Mutations in an antibody Fv against a DUF1330 domain-containing protein

Target, a DUF1330 domain-containing protein: MAARDDSQNDHLLCCLLWAREGRLQDLHDYEDAVLAFLPDHGAEVSLRVFGDGTETDPVEVQLLRFPDPRAVEVFVADPRRGALSGERERAVARTVTFPVTVPAARGAGVAGS

Starting Fv, numbered sequentially along each chain: VH: QVQLQESGPGLVKPSETLSLTCTVSGFSVGDYDWHWVRQAPGKGLEWLGVIDYEFITLYNTPFTSRLTISVDTSKNQFSLKLSSVTAADTAVYYCARDYDGAFDHWGQGTLVTVSS VL: EIVLTQSPDFQSVTPKEKVTITCRASQSVSKYLHWYQQKPDQSPKLLIKHASKLESGIPSRFSGSGSGTDFTLTINSLEAEDAATYYCQQASSYPLTFGQGTKLEIK

This is the structural model for those sequences.
């Protein structure tokens, strides 16, 4: 079991993805392939959730953990992702990526369901 | 309909900076990954570096301190600068498009000679 | 860095014959292996991508096979226009690398 290294290992990225019309499954298949490269970069998926996708809502939301900012750059530019560029072009309408953090514990919010 | 054309000076003096531009037509430079590859006279192909569609650059190890690849979206061009050149940098320089993981389009190549 | 070793370095061949060129990688590149043709004073031209996928516009006499570390380019019935230097290239990891080349000449 690896030890926790919270301050050194937590470069979290939030990734939001919108599918081209009629391409929701194609987007998920594309992301399955791309995310499989993460371990080679010392990275992992912390959370991956699917939406139904609307004009304003993404069909995937991902939280990705990387060991450092350079690992993010090398993953983004991984040449094997280039081999999937046709799939990306067909399936992905929009991608938004930005850094996020896990906050310290805050007062309890009302859990919705 | 993608076409790539290299341009720049064919003669560069030792210790100066080699500067080349690849002009892209048919597609937006922001939609693909773009590479520089060179070939010394009588030798094989050597990959220099890439600028990807998110404008991240990666360079071959021997060139990390001397090479800069950049993009100018307004002119639909990407460029190479190689500083501190020596005779060993004499080569034909190619720009190339990466599509589906392979170099499916190449420029015509431009010979750059490093000589006093 | 992944080293690609091609064999042979040079081959003189007769038209209509079958030609086989091999490329061996120093570590697995899966199927991320491409083949290019380069004629004298010309740019390289993509022939085969992903080990075996024939690029559009390339004659069907060209084919590729292999996965992992051992790859083969085959020209089933050589034509005079196929005299060129052939390169394999891996795109599994950076830095991207090419084999040293195989020069084919026509007898």

All structures and binding effects reported here are predictions, and none is a measurement.

1. Should heavy leucine 58 to aspartate be adopted, the target is predicted to be held far more weakly than by the parent, here the starting Fv. Heavy Leu58, in CDR-H2, rests against target Ala77, whereas the variant cannot be placed on the target with confidence. A carboxylate is probably a poor partner for the methyl group of this helical alanine. The leucine stays.

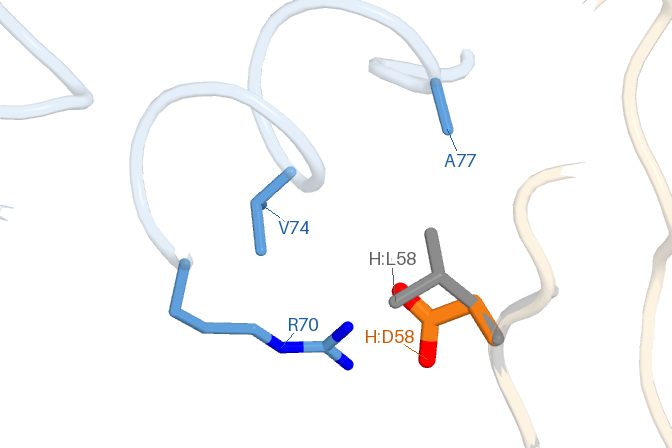
Heavy leucine 58 to aspartate, overlaid on the parent's pose, with the old side chain gray, the new one orange, and target Arg70, Val74 and Ala77 blue. Each close-up shows one of several predicted models, with close polar atoms joined by dashes; some don't hold up in repeat predictions, and the text doesn't count them.

2. Heavy aspartate 52 to glutamine with heavy leucine 58 to arginine, compared with the parent, is predicted to reduce affinity greatly. In the parent, heavy Asp52 only grazes target Val76 and Ala77, and heavy Leu58 covers that alanine. The variant has no reliable bound arrangement. Two long polar side chains may fit this small nonpolar patch badly, though this variant cannot separate their effects. Neither is kept.

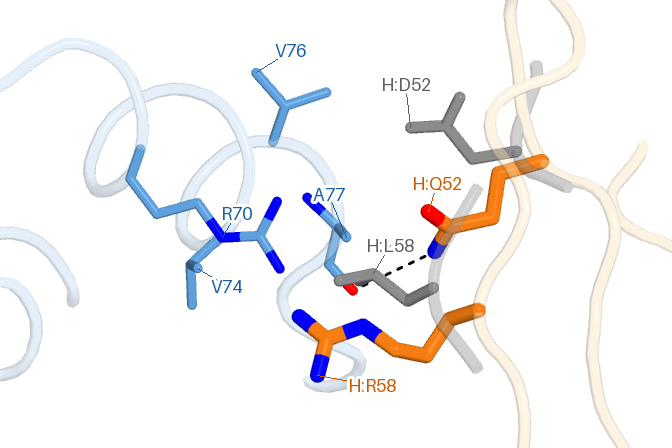
Heavy aspartate 52 to glutamine and leucine 58 to arginine, with target Arg70, Val74, Val76 and Ala77.

3. The heavy aspartate 33 to asparagine variant is modelled to be about as good a binder as the parent. Neither side chain makes a lasting contact with the target from this CDR-H1 position, which may be why removing the charge matters so little. The parent is retained.

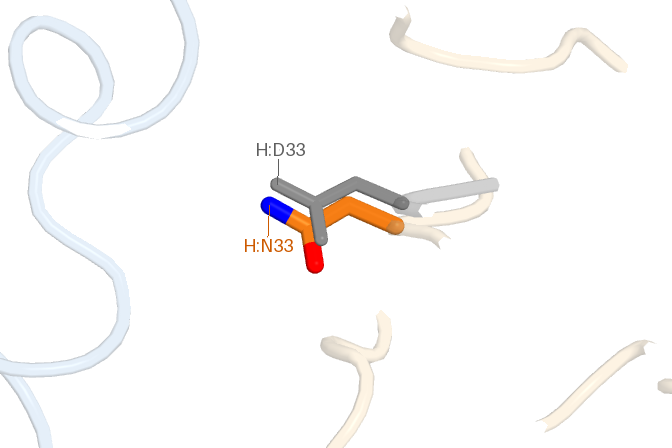
Heavy aspartate 33 to asparagine, with no target residue near enough to draw.

4. Carrying heavy aspartate 52 to glutamine alone, the Fv is impaired in predicted binding relative to the parent. Where the aspartate only brushes the target, heavy Gln52 lies against target Ala77 and hydrogen bonds to its backbone. These added contacts do not explain the loss; perhaps the longer side chain is costly to accommodate. The mutation is dropped.

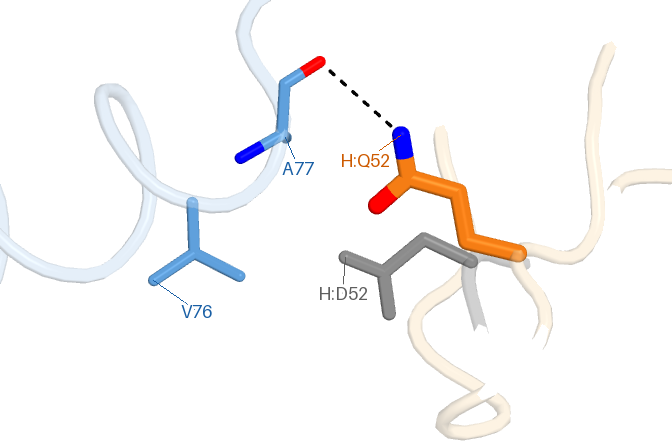
Heavy aspartate 52 to glutamine, beside target Val76 and Ala77.

5. Computed consequence of light tyrosine 94 to phenylalanine: roughly preserved binding. The CDR-L3 ring still meets target Ala77 and Pro79, but without its hydroxyl it loses the hydrogen bond to the Ala77 backbone. Heavy Ile56 also loses contact with target Val76. The hydrogen bond appears to contribute little on balance, and the parent keeps its tyrosine.

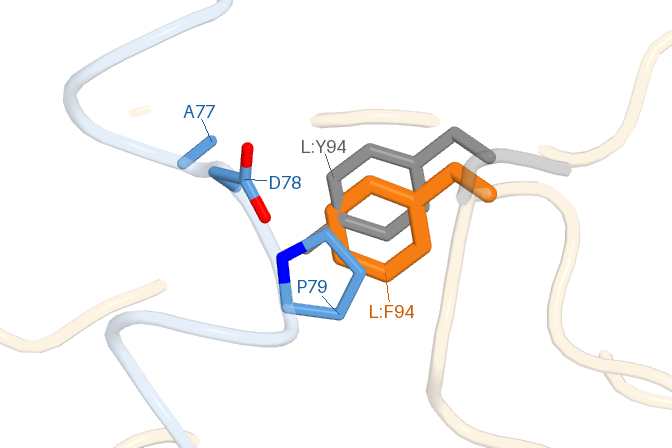
Light tyrosine 94 to phenylalanine, with target Ala77, Asp78 and Pro79.

6. Should heavy glycine 101 to methionine be adopted, the Fv is expected to hold the target far more weakly. Heavy Gly101, in CDR-H3, forms a backbone-to-backbone hydrogen bond with target Gly82, and with methionine no dependable complex emerges. Two glycines can bring their main chains very close, likely leaving no room for a long side chain. The glycine stays.

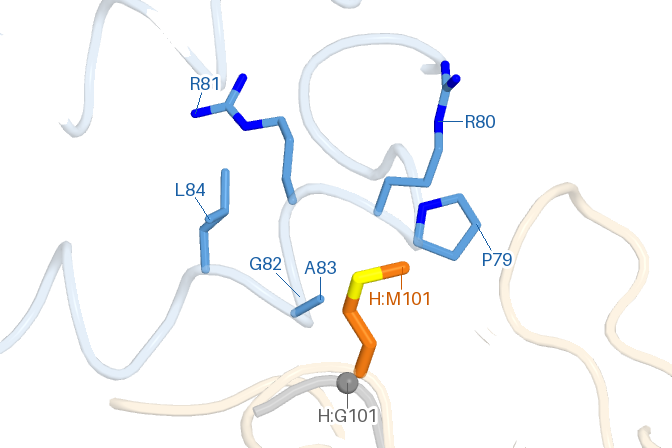
Heavy glycine 101 to methionine, overlaid on the parent's pose, with target Pro79 through Leu84.

7. Heavy isoleucine 56 to histidine with light tyrosine 32 to glutamine is predicted to lower affinity sharply from that of the parent. Heavy Ile56 sits against target Glu73 and Val76, and light Tyr32, in CDR-L1, against target Arg80 and Ala83. The variant's placement is uncertain. Disturbing the packing of both chains at once is a plausible cause, and both mutations are discarded.

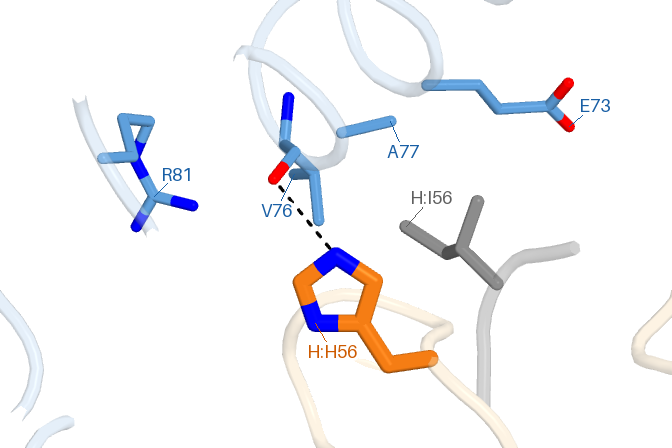
Heavy isoleucine 56 to histidine in the double variant, with target Glu73, Val76, Ala77 and Arg81.

8. The variant with only heavy isoleucine 56 to histidine is computed to be a worse binder than the parent. Heavy His56 loses the contact with target Glu73 and only skims target Val76. A flat, polar imidazole seems to fit this helix face less well than a branched aliphatic group. The loss is milder than in variant 7, suggesting that the light chain mutation also does harm there. The isoleucine is retained.

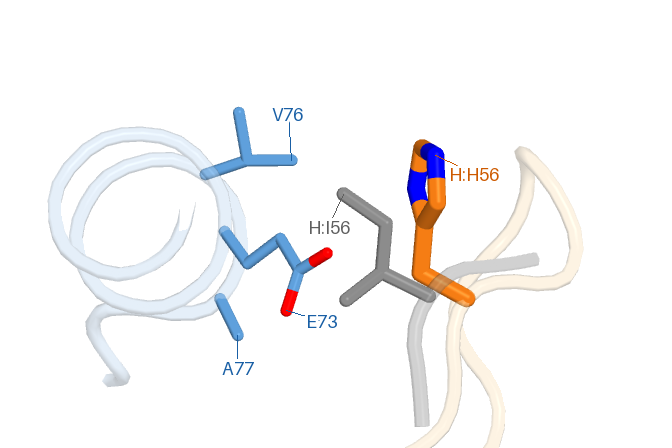
Heavy isoleucine 56 to histidine, with target Glu73, Val76 and Ala77.

9. Carrying heavy glycine 101 to tyrosine, the Fv is severely impaired in modelled binding. The parent's close backbone pairing with target Gly82 gives way to a complex that cannot be predicted with confidence. A ring fares as badly as the flexible methionine, which points to a lack of space. The parent stands.

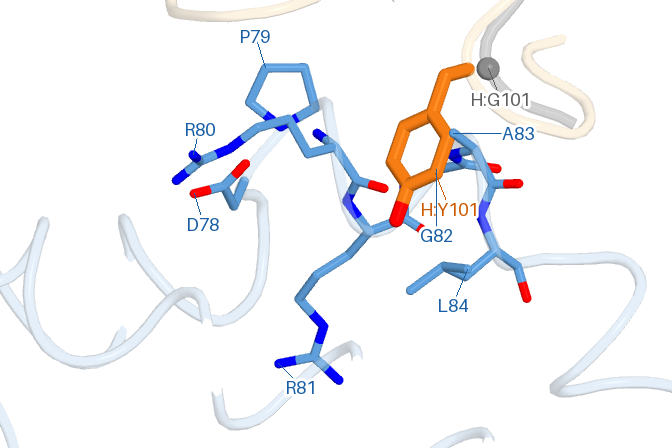
Heavy glycine 101 to tyrosine, overlaid on the parent's pose, with target Asp78 through Leu84.

10. Predicted consequence of heavy aspartate 52 to asparagine: strengthened binding. A glancing contact becomes a hydrogen bond from heavy Asn52 to the backbone of target Val76. Asparagine is about the size of aspartate, but is neutral and can donate to a carbonyl. Since glutamine offers the same amide and does worse, the shorter reach probably matters too. This variant becomes the parent.

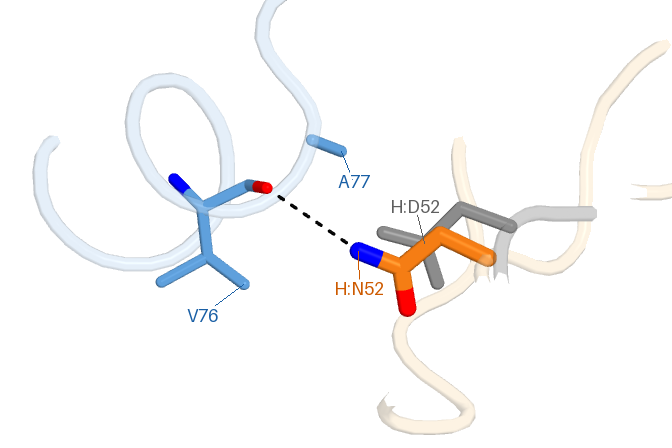
Heavy aspartate 52 to asparagine, beside target Val76 and Ala77.

11. Should heavy tyrosine 53 to aspartate and light tyrosine 32 to serine be adopted together, the predicted hold on the target is far weaker. In the parent, heavy Tyr53 leans on target Arg88, and light Tyr32 on target Arg80 and Ala83. The variant yields no trustworthy binding geometry. Aromatic rings give arginine a broad surface that small polar residues presumably cannot replace, but neither mutation can be blamed individually. Both tyrosines stay.

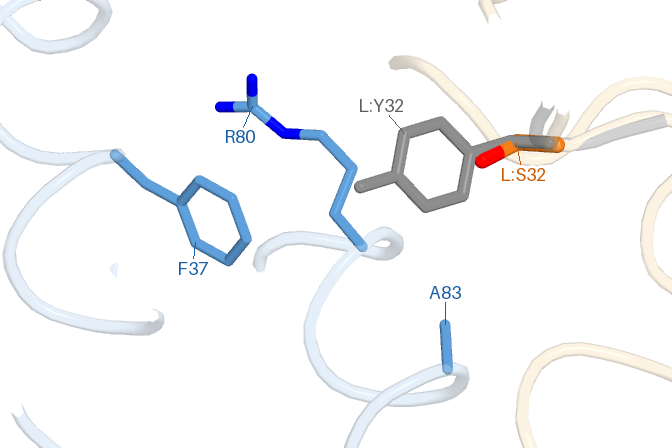
Light tyrosine 32 to serine, with target Phe37, Arg80 and Ala83.

12. Heavy aspartate 100 to tryptophan, compared with the parent, is predicted to enhance affinity. Heavy Asp100, in CDR-H3, puts a negative charge near target Glu87. The tryptophan instead lies over target Gly86 and Glu87, keeping the backbone hydrogen bond to target Ser85 but not the one to target Gly82. Heavy Tyr32 and Tyr99 gain packing against target Glu89, while heavy Ile56 parts from target Glu73. Broader contact, and possibly less repulsion, may account for the gain. The mutation is carried forward.

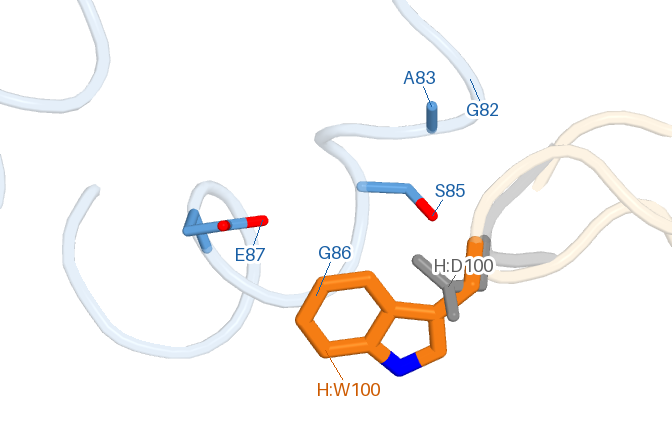
Heavy aspartate 100 to tryptophan, with target Gly82, Ala83, Ser85, Gly86 and Glu87.

13. The heavy glutamate 54 to leucine variant is modelled to be a better binder than the parent. Both side chains touch target Val76 from CDR-H2, but heavy Leu54 also reaches target Thr95 on a strand. Leucine likely suits the methyl groups of these residues and avoids the cost of stripping water from a carboxylate. This variant is the new parent.

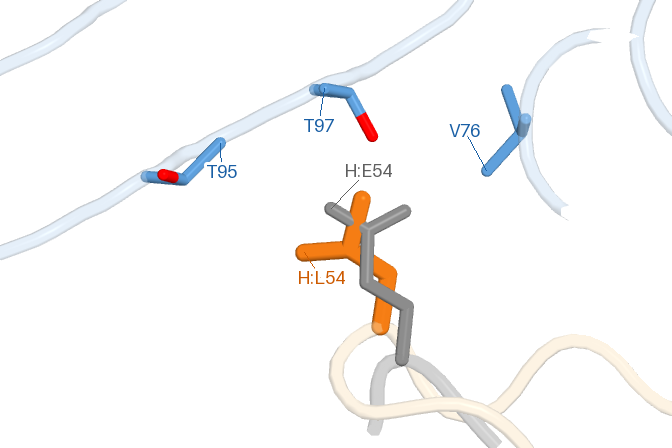
Heavy glutamate 54 to leucine, with target Val76, Thr95 and Thr97.

14. Carrying heavy leucine 58 to isoleucine, the Fv is essentially unchanged in predicted binding. Heavy Ile58 keeps the contact with target Ala77, which heavy Ile56 now touches as well. Set beside the variants with aspartate or arginine here, this suggests that nonpolar character matters more than exact branching. The parent keeps its leucine.

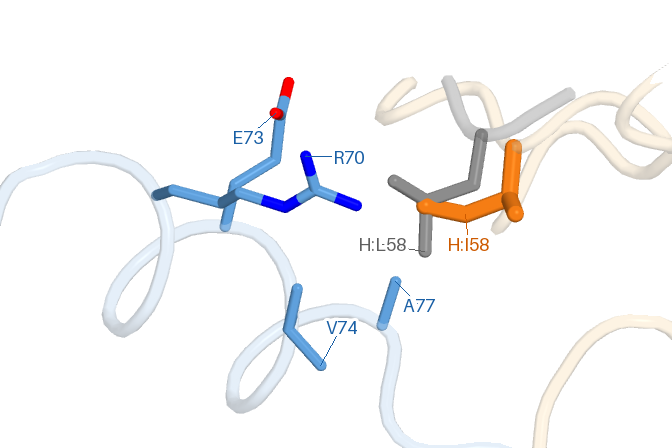
Heavy leucine 58 to isoleucine, with target Arg70, Glu73, Val74 and Ala77.

15. Expected consequence of heavy asparagine 52 to leucine: weakened binding. Heavy Leu52 nestles against target Val76 and Ala77, but its side chain cannot hydrogen bond to the Val76 backbone. Heavy Tyr53 also loses a hydrogen bond to target Arg81. The added nonpolar contact apparently does not repay these losses, and the asparagine stays.

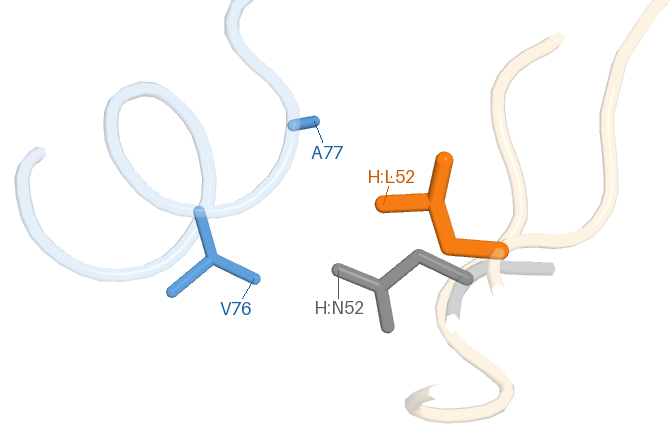
Heavy asparagine 52 to leucine, beside target Val76 and Ala77.

16. Should heavy tryptophan 100 to aspartate be adopted, the target is predicted to be held more weakly. The backbone hydrogen bond to target Ser85 survives this reversion, but the packing against target Gly86 and Glu87 disappears. This agrees with variant 12 and supports a role for the broad indole surface. The tryptophan is retained.

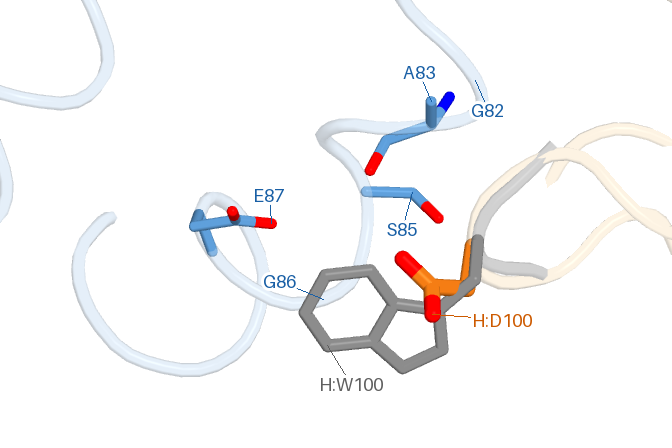
Heavy tryptophan 100 to aspartate, with target Gly82, Ala83, Ser85, Gly86 and Glu87.

17. Heavy aspartate 98 to leucine with light tyrosine 94 to methionine is predicted to raise affinity above that of the parent. Heavy Asp98, in CDR-H3, scarcely reaches target Gly82, whereas the leucine settles against it. Light Met94 keeps the contact with target Pro79 but gives up both the packing and the hydrogen bond at target Ala77. A more nonpolar surface against this part of the helix may help, though neither mutation is tested alone. Both are carried forward.

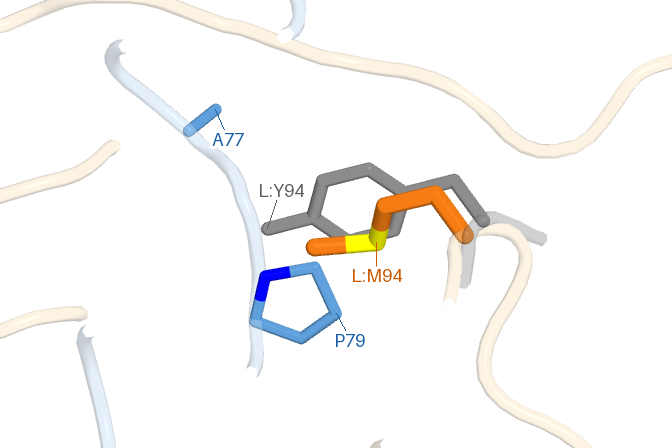
Light tyrosine 94 to methionine, with target Ala77 and Pro79.

Variant 17 is the best design overall, with a confidently modelled interface and far better predicted binding than the starting Fv. It differs from the start at heavy Asn52, Leu54, Leu98 and Trp100 and light Met94.

Final Fv: VH: QVQLQESGPGLVKPSETLSLTCTVSGFSVGDYDWHWVRQAPGKGLEWLGVINYLFITLYNTPFTSRLTISVDTSKNQFSLKLSSVTAADTAVYYCARLYWGAFDHWGQGTLVTVSS VL: EIVLTQSPDFQSVTPKEKVTITCRASQSVSKYLHWYQQKPDQSPKLLIKHASKLESGIPSRFSGSGSGTDFTLTINSLEAEDAATYYCQQASSMPLTFGQGTKLEIK

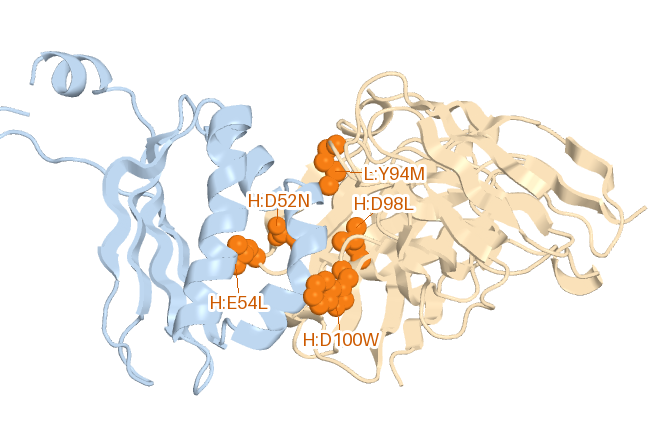
The whole final complex, with the target pale blue, the Fv pale orange and the side chains that differ from the start as orange spheres.

The predictions favor a binder that covers the mostly helical stretch from target Glu73 to Glu89 with nonpolar and aromatic side chains, anchored by hydrogen bonds to its backbone. Around target Val76 and Ala77, they favor aliphatic residues at heavy 54, 56 and 58, with leucine and isoleucine about equal at 58. At heavy 52 they prefer the short, neutral amide of asparagine to aspartate, glutamine or leucine.

From target Gly82 to Glu89, the favored CDR-H3 has glycine at heavy 101 for a close backbone approach and a large aromatic at heavy 100. Heavy Tyr32 and Tyr99 hydrogen bond to target Glu89, though neither is varied. The models also favor keeping the rings of heavy Tyr53 and light Tyr32 against target Arg88 and Arg80, respectively. Light 94 joins light Leu96 against target Pro79 and appears to need no hydroxyl, and methionine there is supported only in combination with heavy Leu98.

The predictions argue against bulk at heavy 101, charge at heavy 58, histidine at heavy 56 and carboxylates at heavy 52, 54 and 100. They also caution against judging by added contact alone, since at heavy 52 a side chain can touch more of the target and still weaken the modelled binding.